User: How can a nanobody grip a site where exposed aromatic side chains lie next to loops with polar backbone groups? The target is a flavodoxin-like domain-containing protein from an Omnitrophica bacterium.

Target: MKVAIVFYSFSGNTEKAVLFLKNFFLRKNIPVEVFRLKPVKEETSFFRHGMQAFLKEAPPILEINYDLDSYDLVVFASPVWAFTISPALRSYLRKVKNLARKKIVCFLTFGSGVGAKKALRELESILKSKKAEIIFSKSLAGSKVENKSYLEESFRDLTKLF

Starting nanobody: QVKLQESGGGLVQPGESLTLSCAVSVRNSPIALMGWYRQAPGKQREMVASILIDGNTYYLDSVKGRFTVSRDNTKNTVKLQMNSLKPEDTAIYYCNAGVTRGGDGVQYWGQGTQVTVSS

Co-folded model of the target and the binder:
Amino acid sequence: MKVAIVFYSFSGNTEKAVLFLKNFFLRKNIPVEVFRLKPVKEETSFFRHGMQAFLKEAPPILEINYDLDSYDLVVFASPVWAFTISPALRSYLRKVKNLARKKIVCFLTFGSGVGAKKALRELESILKSKKAEIIFSKSLAGSKVENKSYLEESFRDLTKLF
Amino acid sequence: QVKLQESGGGLVQPGESLTLSCAVSVRNSPIALMGWYRQAPGKQREMVASILIDGNTYYLDSVKGRFTVSRDNTKNTVKLQMNSLKPEDTAIYYCNAGVTRGGDGVQYWGQGTQVTVSS
Repeated sequence: MKVAIVFYSFSGNTEKAVLFLKNFFLRKNIPVEVFRLKPVKEETSFFRHGMQAFLKEAPPILEINYDLDSYDLVVFASPVWAFTISPALRSYLRKVKNLARKKIVCFLTFGSGVGAKKALRELESILKSKKAEIIFSKSLAGSKVENKSYLEESFRDLTKLF
Repeated sequence: QVKLQESGGGLVQPGESLTLSCAVSVRNSPIALMGWYRQAPGKQREMVASILIDGNTYYLDSVKGRFTVSRDNTKNTVKLQMNSLKPEDTAIYYCNAGVTRGGDGVQYWGQGTQVTVSS
């Protein structure tokens, strides 16, 4: 079994949850490759990041592997901004190949929680349109990602499969 | 047209509180982002607090724990509750809104309201 984790993180909360899963797979002797999405032009202002998300922009991202055929499980993760997924993840999903019948895990990290369900449903819809098999889908509180018990509980339905 | 009307500035003593309010009028466009910037004499304008349409917030480090931004999406108002005011908070405070126009994001500004904290 070989796992890919594809994610974007702005404040580090999504990254912390990604590291939890990476360490889980490594402890199970499951090879895992982590792909952090990086915009070609990193927006540093909160205003610009917020407007990009609200407008559902798909800005250019740095070159990365878009062919996931060699992985048995793929994880997609991003923060929730303006009721939607990050612009970088949107850019990746527009170019990604070979997701048909691929087993997919997805999770989003939220601040306020408002619109987290809407953002998650949007991500699920995009992945289903690519014929992916979603085996786990969750929204997580960004304020709680340093709490190991919270992450263990949040990912229990996924980690029990391994 | 997009119109921003600020209120609530004034002169206060250190440790006192003020509430700034801004009403944003716009037709048939959601306001993706609202917030407050400030500019002290001789300094560059800086973002103080911002709030996205989904309630996510960001604060300047020096105001965290003292200032709270909130918005009412029904009335298109943004408020800044400023507690424990310090002389260093003396500035002109500007309301800011991000609105969509023809598929682009456009930033709009109020005219500013003076906040003065006497030393």

Expert: It has to cover greasy surface while giving any buried polar group a hydrogen-bond partner. Initially, the binder's CDR1 and CDR3 lie against the target's helical Phe46, Phe47, Met51, Phe54 and Leu55, while CDR2 also reaches the target loops around Trp81 and Ser112. Numbering is sequential along each chain, not an antibody scheme.

The structures are computed, and every statement about binding comes from a predicted interface score, not a measurement. Each variant is compared with the template, the best design so far.

User: In CDR2, binder Leu52 rests on target Phe46, Gly50 and Trp81, and binder Asn56 hydrogen-bonds to the backbone of target Val80 and Ser112. What do L52K and N56L do?

Expert: Predicted affinity decreases, and the template stays. No reliable pose emerges. Plausibly, lysine brings charge into an aromatic patch, while leucine cannot supply asparagine's hydrogen bonds.

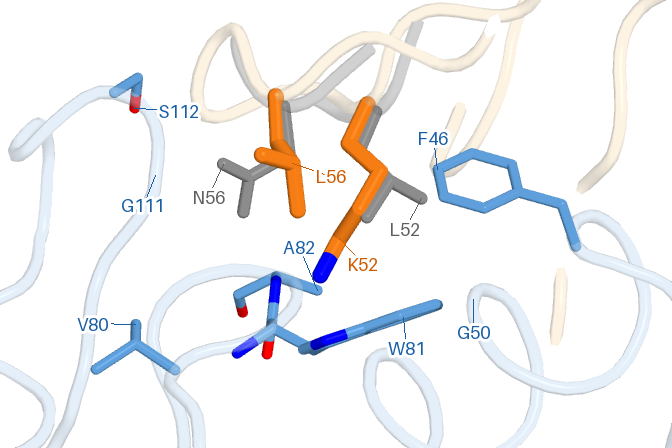
L52K and N56L overlaid on the earlier pose near target Phe46, Val80, Trp81 and Ser112, with old side chains gray, new ones orange and target residues blue. Each close-up shows one of several predicted models, with close polar atoms joined by dashes; some don't hold up in repeat predictions, and the text doesn't count them.

User: What about L52P, I53V and Y58V? Besides Leu52, this replaces CDR2's Ile53, on target Phe54 and Phe83, and Tyr58, on target Phe46.

Expert: The variant is inferior by the score and is set aside. Its placement is uncertain, but all three side chains shrink, which may leave the aromatic surface poorly covered.

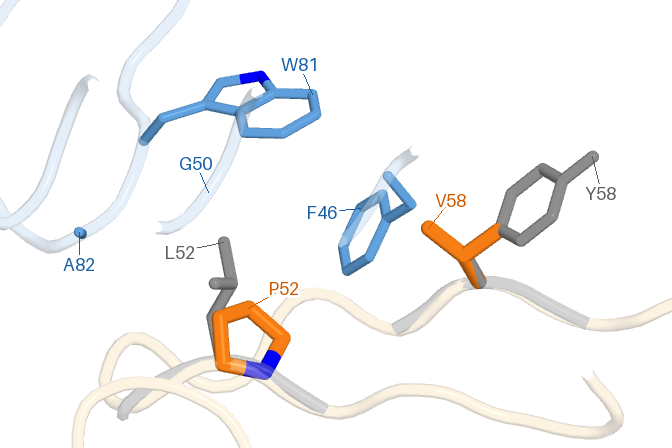
L52P and Y58V overlaid on the earlier pose beside target Phe46, Gly50 and Trp81.

User: Binder Ala32 in CDR1 touches target Met51 and Phe54, and Asn56 bonds to the target backbone. How do A32P and N56E fare?

Expert: Predicted affinity increases greatly, making this the template. Pro32 keeps alanine's contacts and may stiffen CDR1. Glu56 lies against target Phe110 and Gly111, hydrogen-bonding to the backbone of Gly111 and Ser112 and to the serine side chain. A longer reach and a carboxylate probably suit that loop's donors, though the replacements share the credit. Binder Thr100 loses touch with target Leu55.

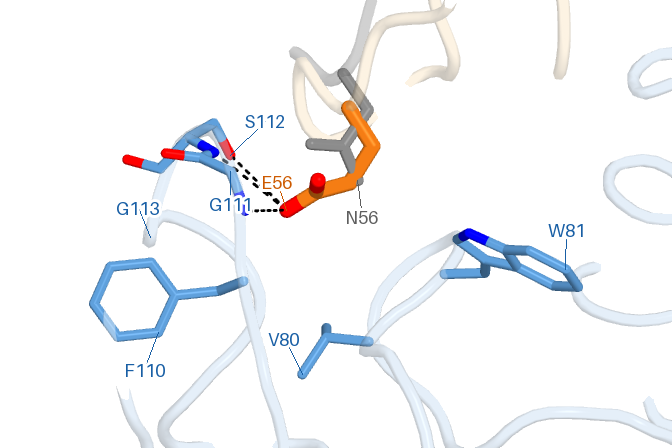
N56E beside target Phe110, Gly111 and Ser112.

User: In CDR3, binder Gly105 only grazes target Met51 and Leu55. What does G105A do?

Expert: Predicted affinity is higher, and Ala105 is carried forward. Its methyl group settles on Met51. Binder Leu33 also gains target Met51, Ile53 gains target Ala82, and Thr100 regains target Leu55, suggesting that a small addition seats the whole interface more closely.

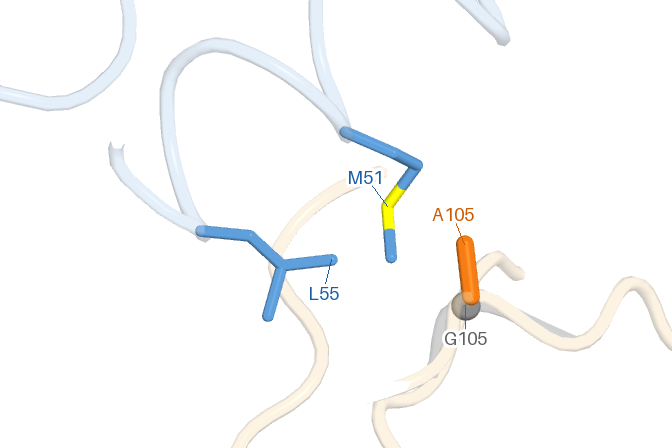
G105A beside target Met51 and Leu55.

User: Binder Tyr58 now lies against target Phe10 and Phe46. And with Y58K?

Expert: Predicted affinity decreases sharply, so tyrosine stays. Lysine reaches the same rings, and binder Glu56 gains target Trp81, but Leu33 loses target Met51. A flexible, charged chain is probably a poor cover for phenylalanines.

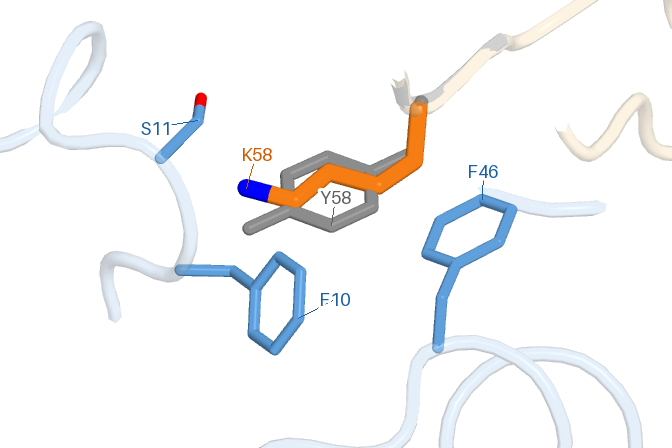
Y58K beside target Phe10, Ser11 and Phe46.

User: Binder Thr100 in CDR3 contacts target Phe54 and Leu55. How does T100L compare?

Expert: It is far inferior by the score and is dropped. Leucine keeps Leu55 but loses Phe54, while binder Leu33 and Ile53 lose target Met51 and Ala82, respectively. The longer side chain may push the surfaces apart.

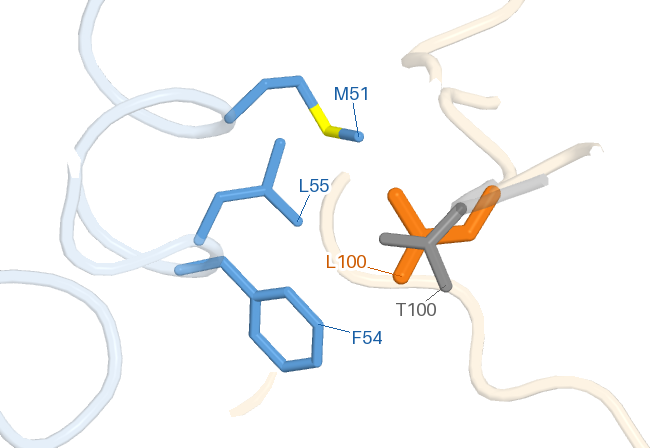
T100L beside target Met51, Phe54 and Leu55.

User: Consider I53V, G55A and A105P. Binder Ile53 touches target Phe54, Ala82 and Phe83, Gly55 skims target Ser112, and Ala105 rests on target Met51.

Expert: Predicted affinity is much lower, and the template stands. Val53 no longer reaches Ala82, Ala55 still only skims Ser112, and Pro105 adds target Phe47. Binder Pro30 and Glu56 lose target Phe54 and Phe110, respectively. Looser packing may be responsible, but no single replacement can be blamed.

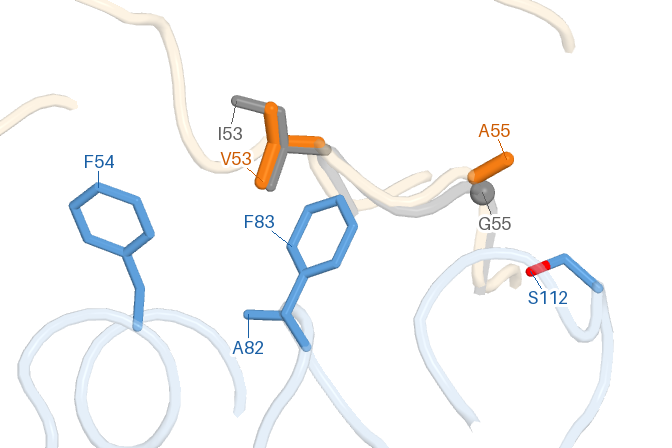
I53V and G55A beside target Phe54, Ala82, Phe83 and Ser112.

User: What follows from G55Y and D104E? Binder Gly55 is marginally in contact with target Ser112, as is CDR3's Asp104 with target Leu55.

Expert: Predicted affinity increases, and both enter the template. Tyr55 reaches target Val114, while Glu104 remains at the fringe. Covering the valine with a ring is the likelier explanation, although it is not isolated.

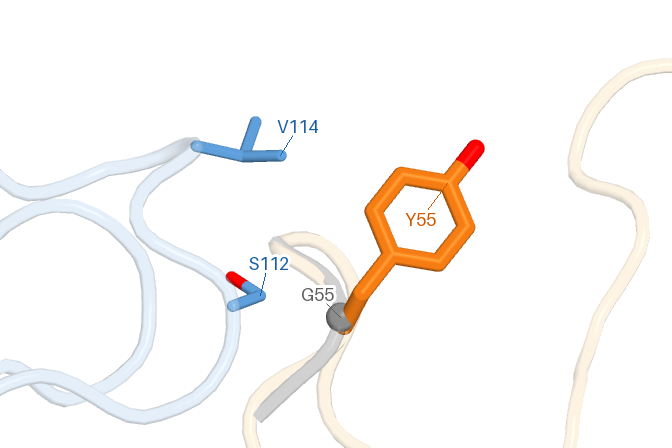
G55Y beside target Ser112 and Val114.

User: Binder Pro32 sits on target Met51 and Phe54. CDR2's Asp54 nestles against target Ala82 and Phe83 and hydrogen-bonds to their backbone. What about P32V with D54A?

Expert: Predicted affinity decreases markedly, so neither is kept. Val32 retains proline's contacts. Ala54 still touches Phe83 and keeps a main-chain bond to target Ser112, but aspartate's side-chain bonds vanish. Binder Glu56 also loses target Gly111, and Leu33 loses target Met51. New contacts, including binder Met47 on target Phe46 and Phe47, apparently cannot make up for the missing polar anchor.

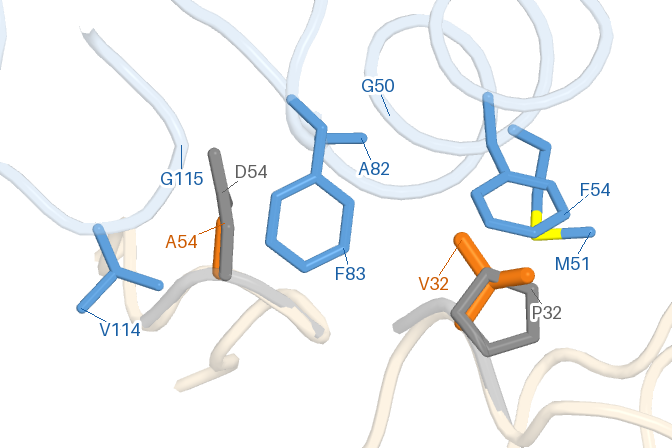
D54A and P32V beside target Met51, Phe54, Ala82 and Phe83.

User: Take Y58I, V99L and T100V. Binder Tyr58 touches target Phe10, Ser11 and Phe46, CDR3's Val99 brushes target Met51, and Thr100 meets target Phe54 and Leu55.

Expert: This variant is superior by the score and becomes the template. Ile58 keeps both phenylalanines without Ser11, and Leu99 stays peripheral. Val100 holds both of threonine's partners. Unlike leucine, it preserves threonine's shape while replacing the hydroxyl with a methyl, which may suit this nonpolar spot. The individual contributions are unresolved.

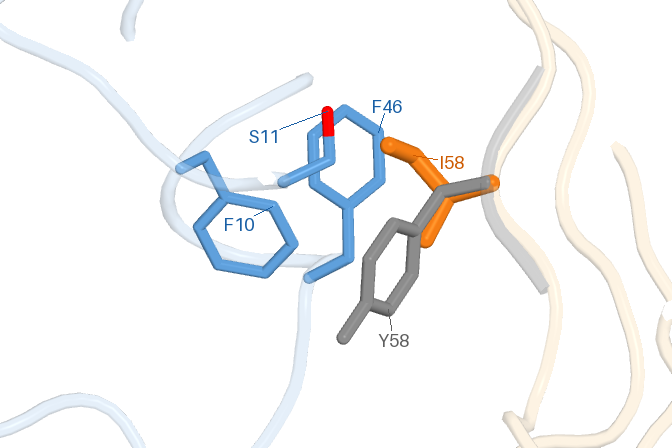
Y58I beside target Phe10, Ser11 and Phe46.

User: How do E56N, I58Y and Q107E fare? Binder Glu56 bonds to target Gly111 and Ser112, Ile58 covers target Phe10 and Phe46, and CDR3's Gln107 leans on target Phe47.

Expert: Predicted affinity is far lower, leaving the template unchanged. Asn56 bonds only to the backbone of target Val80. Tyr58 regains target Ser11, Glu107 stays on Phe47, and binder Ser50 gains target Phe46. Losing the glutamate's bonds probably hurts, and charge beside Phe47 may add to the cost.

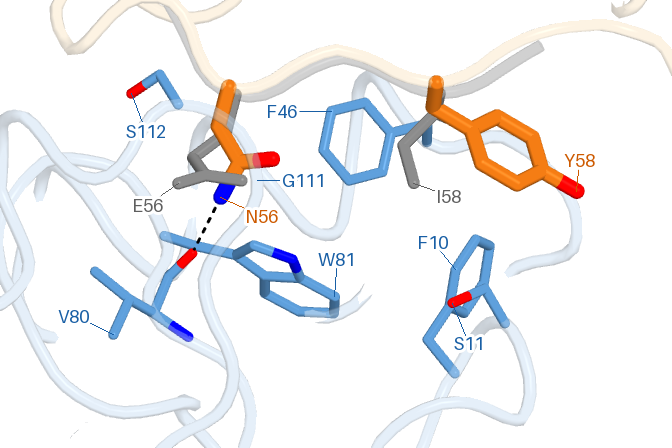
E56N and I58Y beside target Phe10, Phe46, Val80, Gly111 and Ser112.

User: Binder Tyr55 covers target Val114, and Gln107 meets target Phe47. What happens with Y55G and Q107V?

Expert: There is a large decrease in predicted affinity, and both are discarded. Gly55 gives up Val114 and merely grazes target Ser112, while Val107 keeps Phe47. This supports a role for the tyrosine, though the valine could contribute to the loss.

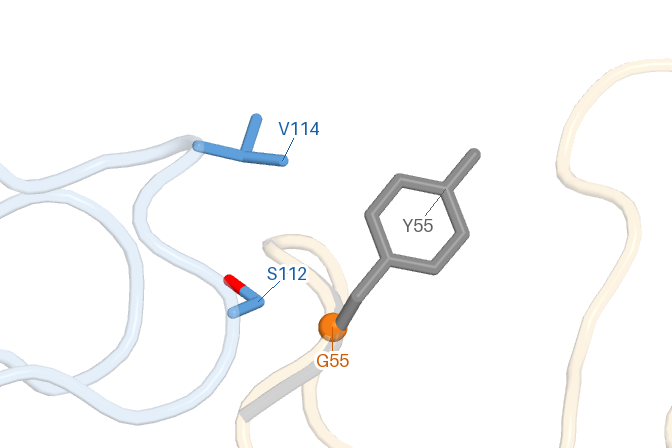
Y55G beside target Ser112 and Val114.

User: And P32L, S50Y and D54K? Binder Pro32 touches target Met51 and Phe54, CDR2's Ser50 hardly reaches target Phe46, and Asp54 bonds to the backbone of target Ala82 and Phe83.

Expert: By the score, this is far inferior to the template, which stays. No dependable pose is found. Lysine cannot accept hydrogen bonds through its side chain as aspartate does, and the bulkier leucine and tyrosine may crowd the helix.

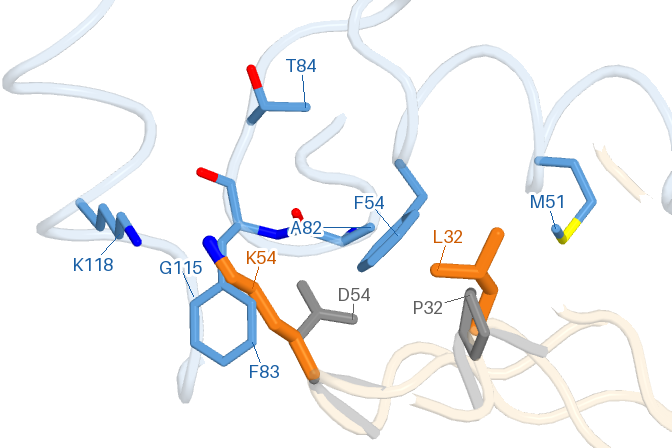
D54K and P32L overlaid on the earlier pose near target Met51, Phe54, Ala82 and Phe83.

User: What of I53W and D54V? Binder Ile53 fits against target Phe54, Ala82 and Phe83, next to Asp54 and its bonds to the target backbone.

Expert: Predicted affinity decreases steeply, so the pair is rejected. The model cannot place this binder with confidence. Tryptophan may be too large here, and valine removes the carboxylate.

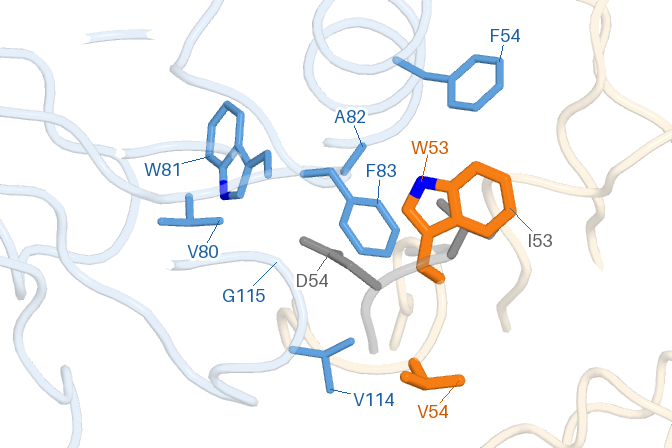
D54V and I53W overlaid on the earlier pose near target Phe54, Ala82 and Phe83.

User: Suppose the replacements are I53E and G98I. Binder Ile53 has those same nonpolar neighbors, and CDR3's Gly98 lightly touches target Phe47 and Met51.

Expert: The template remains, as predicted affinity is much lower. Without a trustworthy pose, the reasons are conjecture: glutamate would put charge between aromatic rings, and isoleucine may not fit where glycine does.

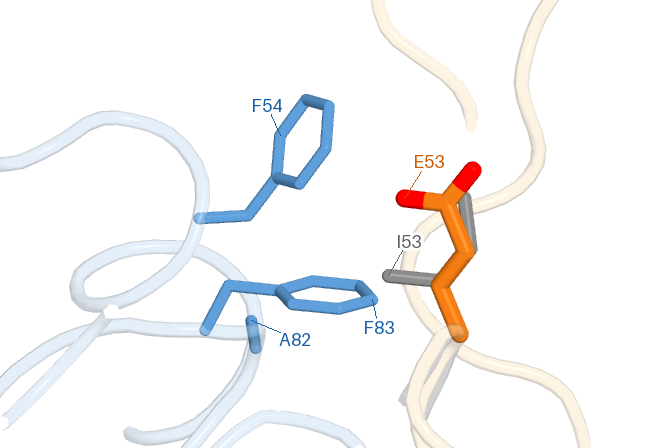
I53E overlaid on the earlier pose beside target Phe54, Ala82 and Phe83.

User: Binder Leu33 in CDR1 contacts target Phe46, Phe47 and Met51, while Leu52 contacts target Phe46, Gly50 and Trp81. How do L33I and L52Q compare?

Expert: They make a variant far inferior by the score, and both leucines stay. Ile33 keeps the same partners. Gln52 retains Phe46 and bonds to the backbone of target Ala82, but loses Gly50 and Trp81. Binder Glu56 loses target Phe110, while Pro30 and Ser50 gain target Phe54 and Phe46, respectively. The new hydrogen bond seems poor compensation for leucine's packing.

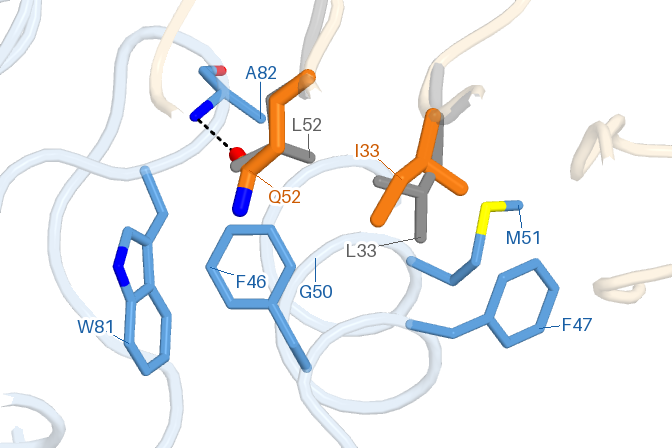
L52Q and L33I beside target Phe46, Phe47, Gly50, Met51, Trp81 and Ala82.

User: What about L52Y and Q107W, with binder Leu52 on target Phe46, Gly50 and Trp81, and Gln107 on target Phe47?

Expert: Predicted affinity is far lower, and neither is adopted. The binding pose is unresolved. Although the surroundings are aromatic, these large rings may lack room.

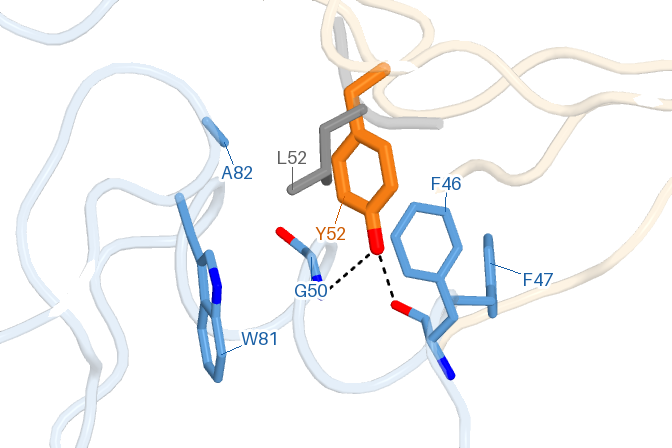
L52Y overlaid on the earlier pose near target Phe46, Gly50 and Trp81.

User: Which design is best overall?

Expert: The template carrying A32P, G55Y, N56E, Y58I, V99L, T100V, D104E and G105A. Its predicted affinity is far higher than the starting nanobody's, and its interface is modelled with confidence.

Final nanobody: QVKLQESGGGLVQPGESLTLSCAVSVRNSPIPLMGWYRQAPGKQREMVASILIDYETIYLDSVKGRFTVSRDNTKNTVKLQMNSLKPEDTAIYYCNAGLVRGGEAVQYWGQGTQVTVSS

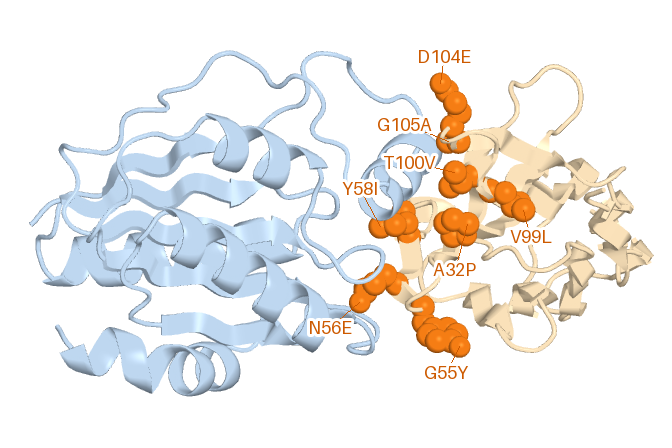
The final complex, with the target pale blue, the binder pale orange and side chains that differ from the start shown as orange spheres.

User: What does this target want from a binder?

Expert: The predictions favor closely fitted nonpolar side chains over the target's helix and neighboring rings. Binder Leu33, Leu52, Ile53 and Ile58 cover the target's aromatic cluster, while compact Pro32, Val100 and Ala105 meet target Met51, Phe54 and Leu55. Binder Tyr55 extends the cover to target Val114, and Gln107 rests on target Phe47.

At the loops, they favor carboxylates: binder Asp54 for the backbone of target Ala82 and Phe83, and Glu56 for target Gly111 and Ser112.

They disfavor lysine at binder position 58 and leucine at 100, each shown alone. From combined replacements, and so less certainly, they also argue against removing either carboxylate or the ring at 55, and against making positions 52 and 53 polar, smaller or much bulkier.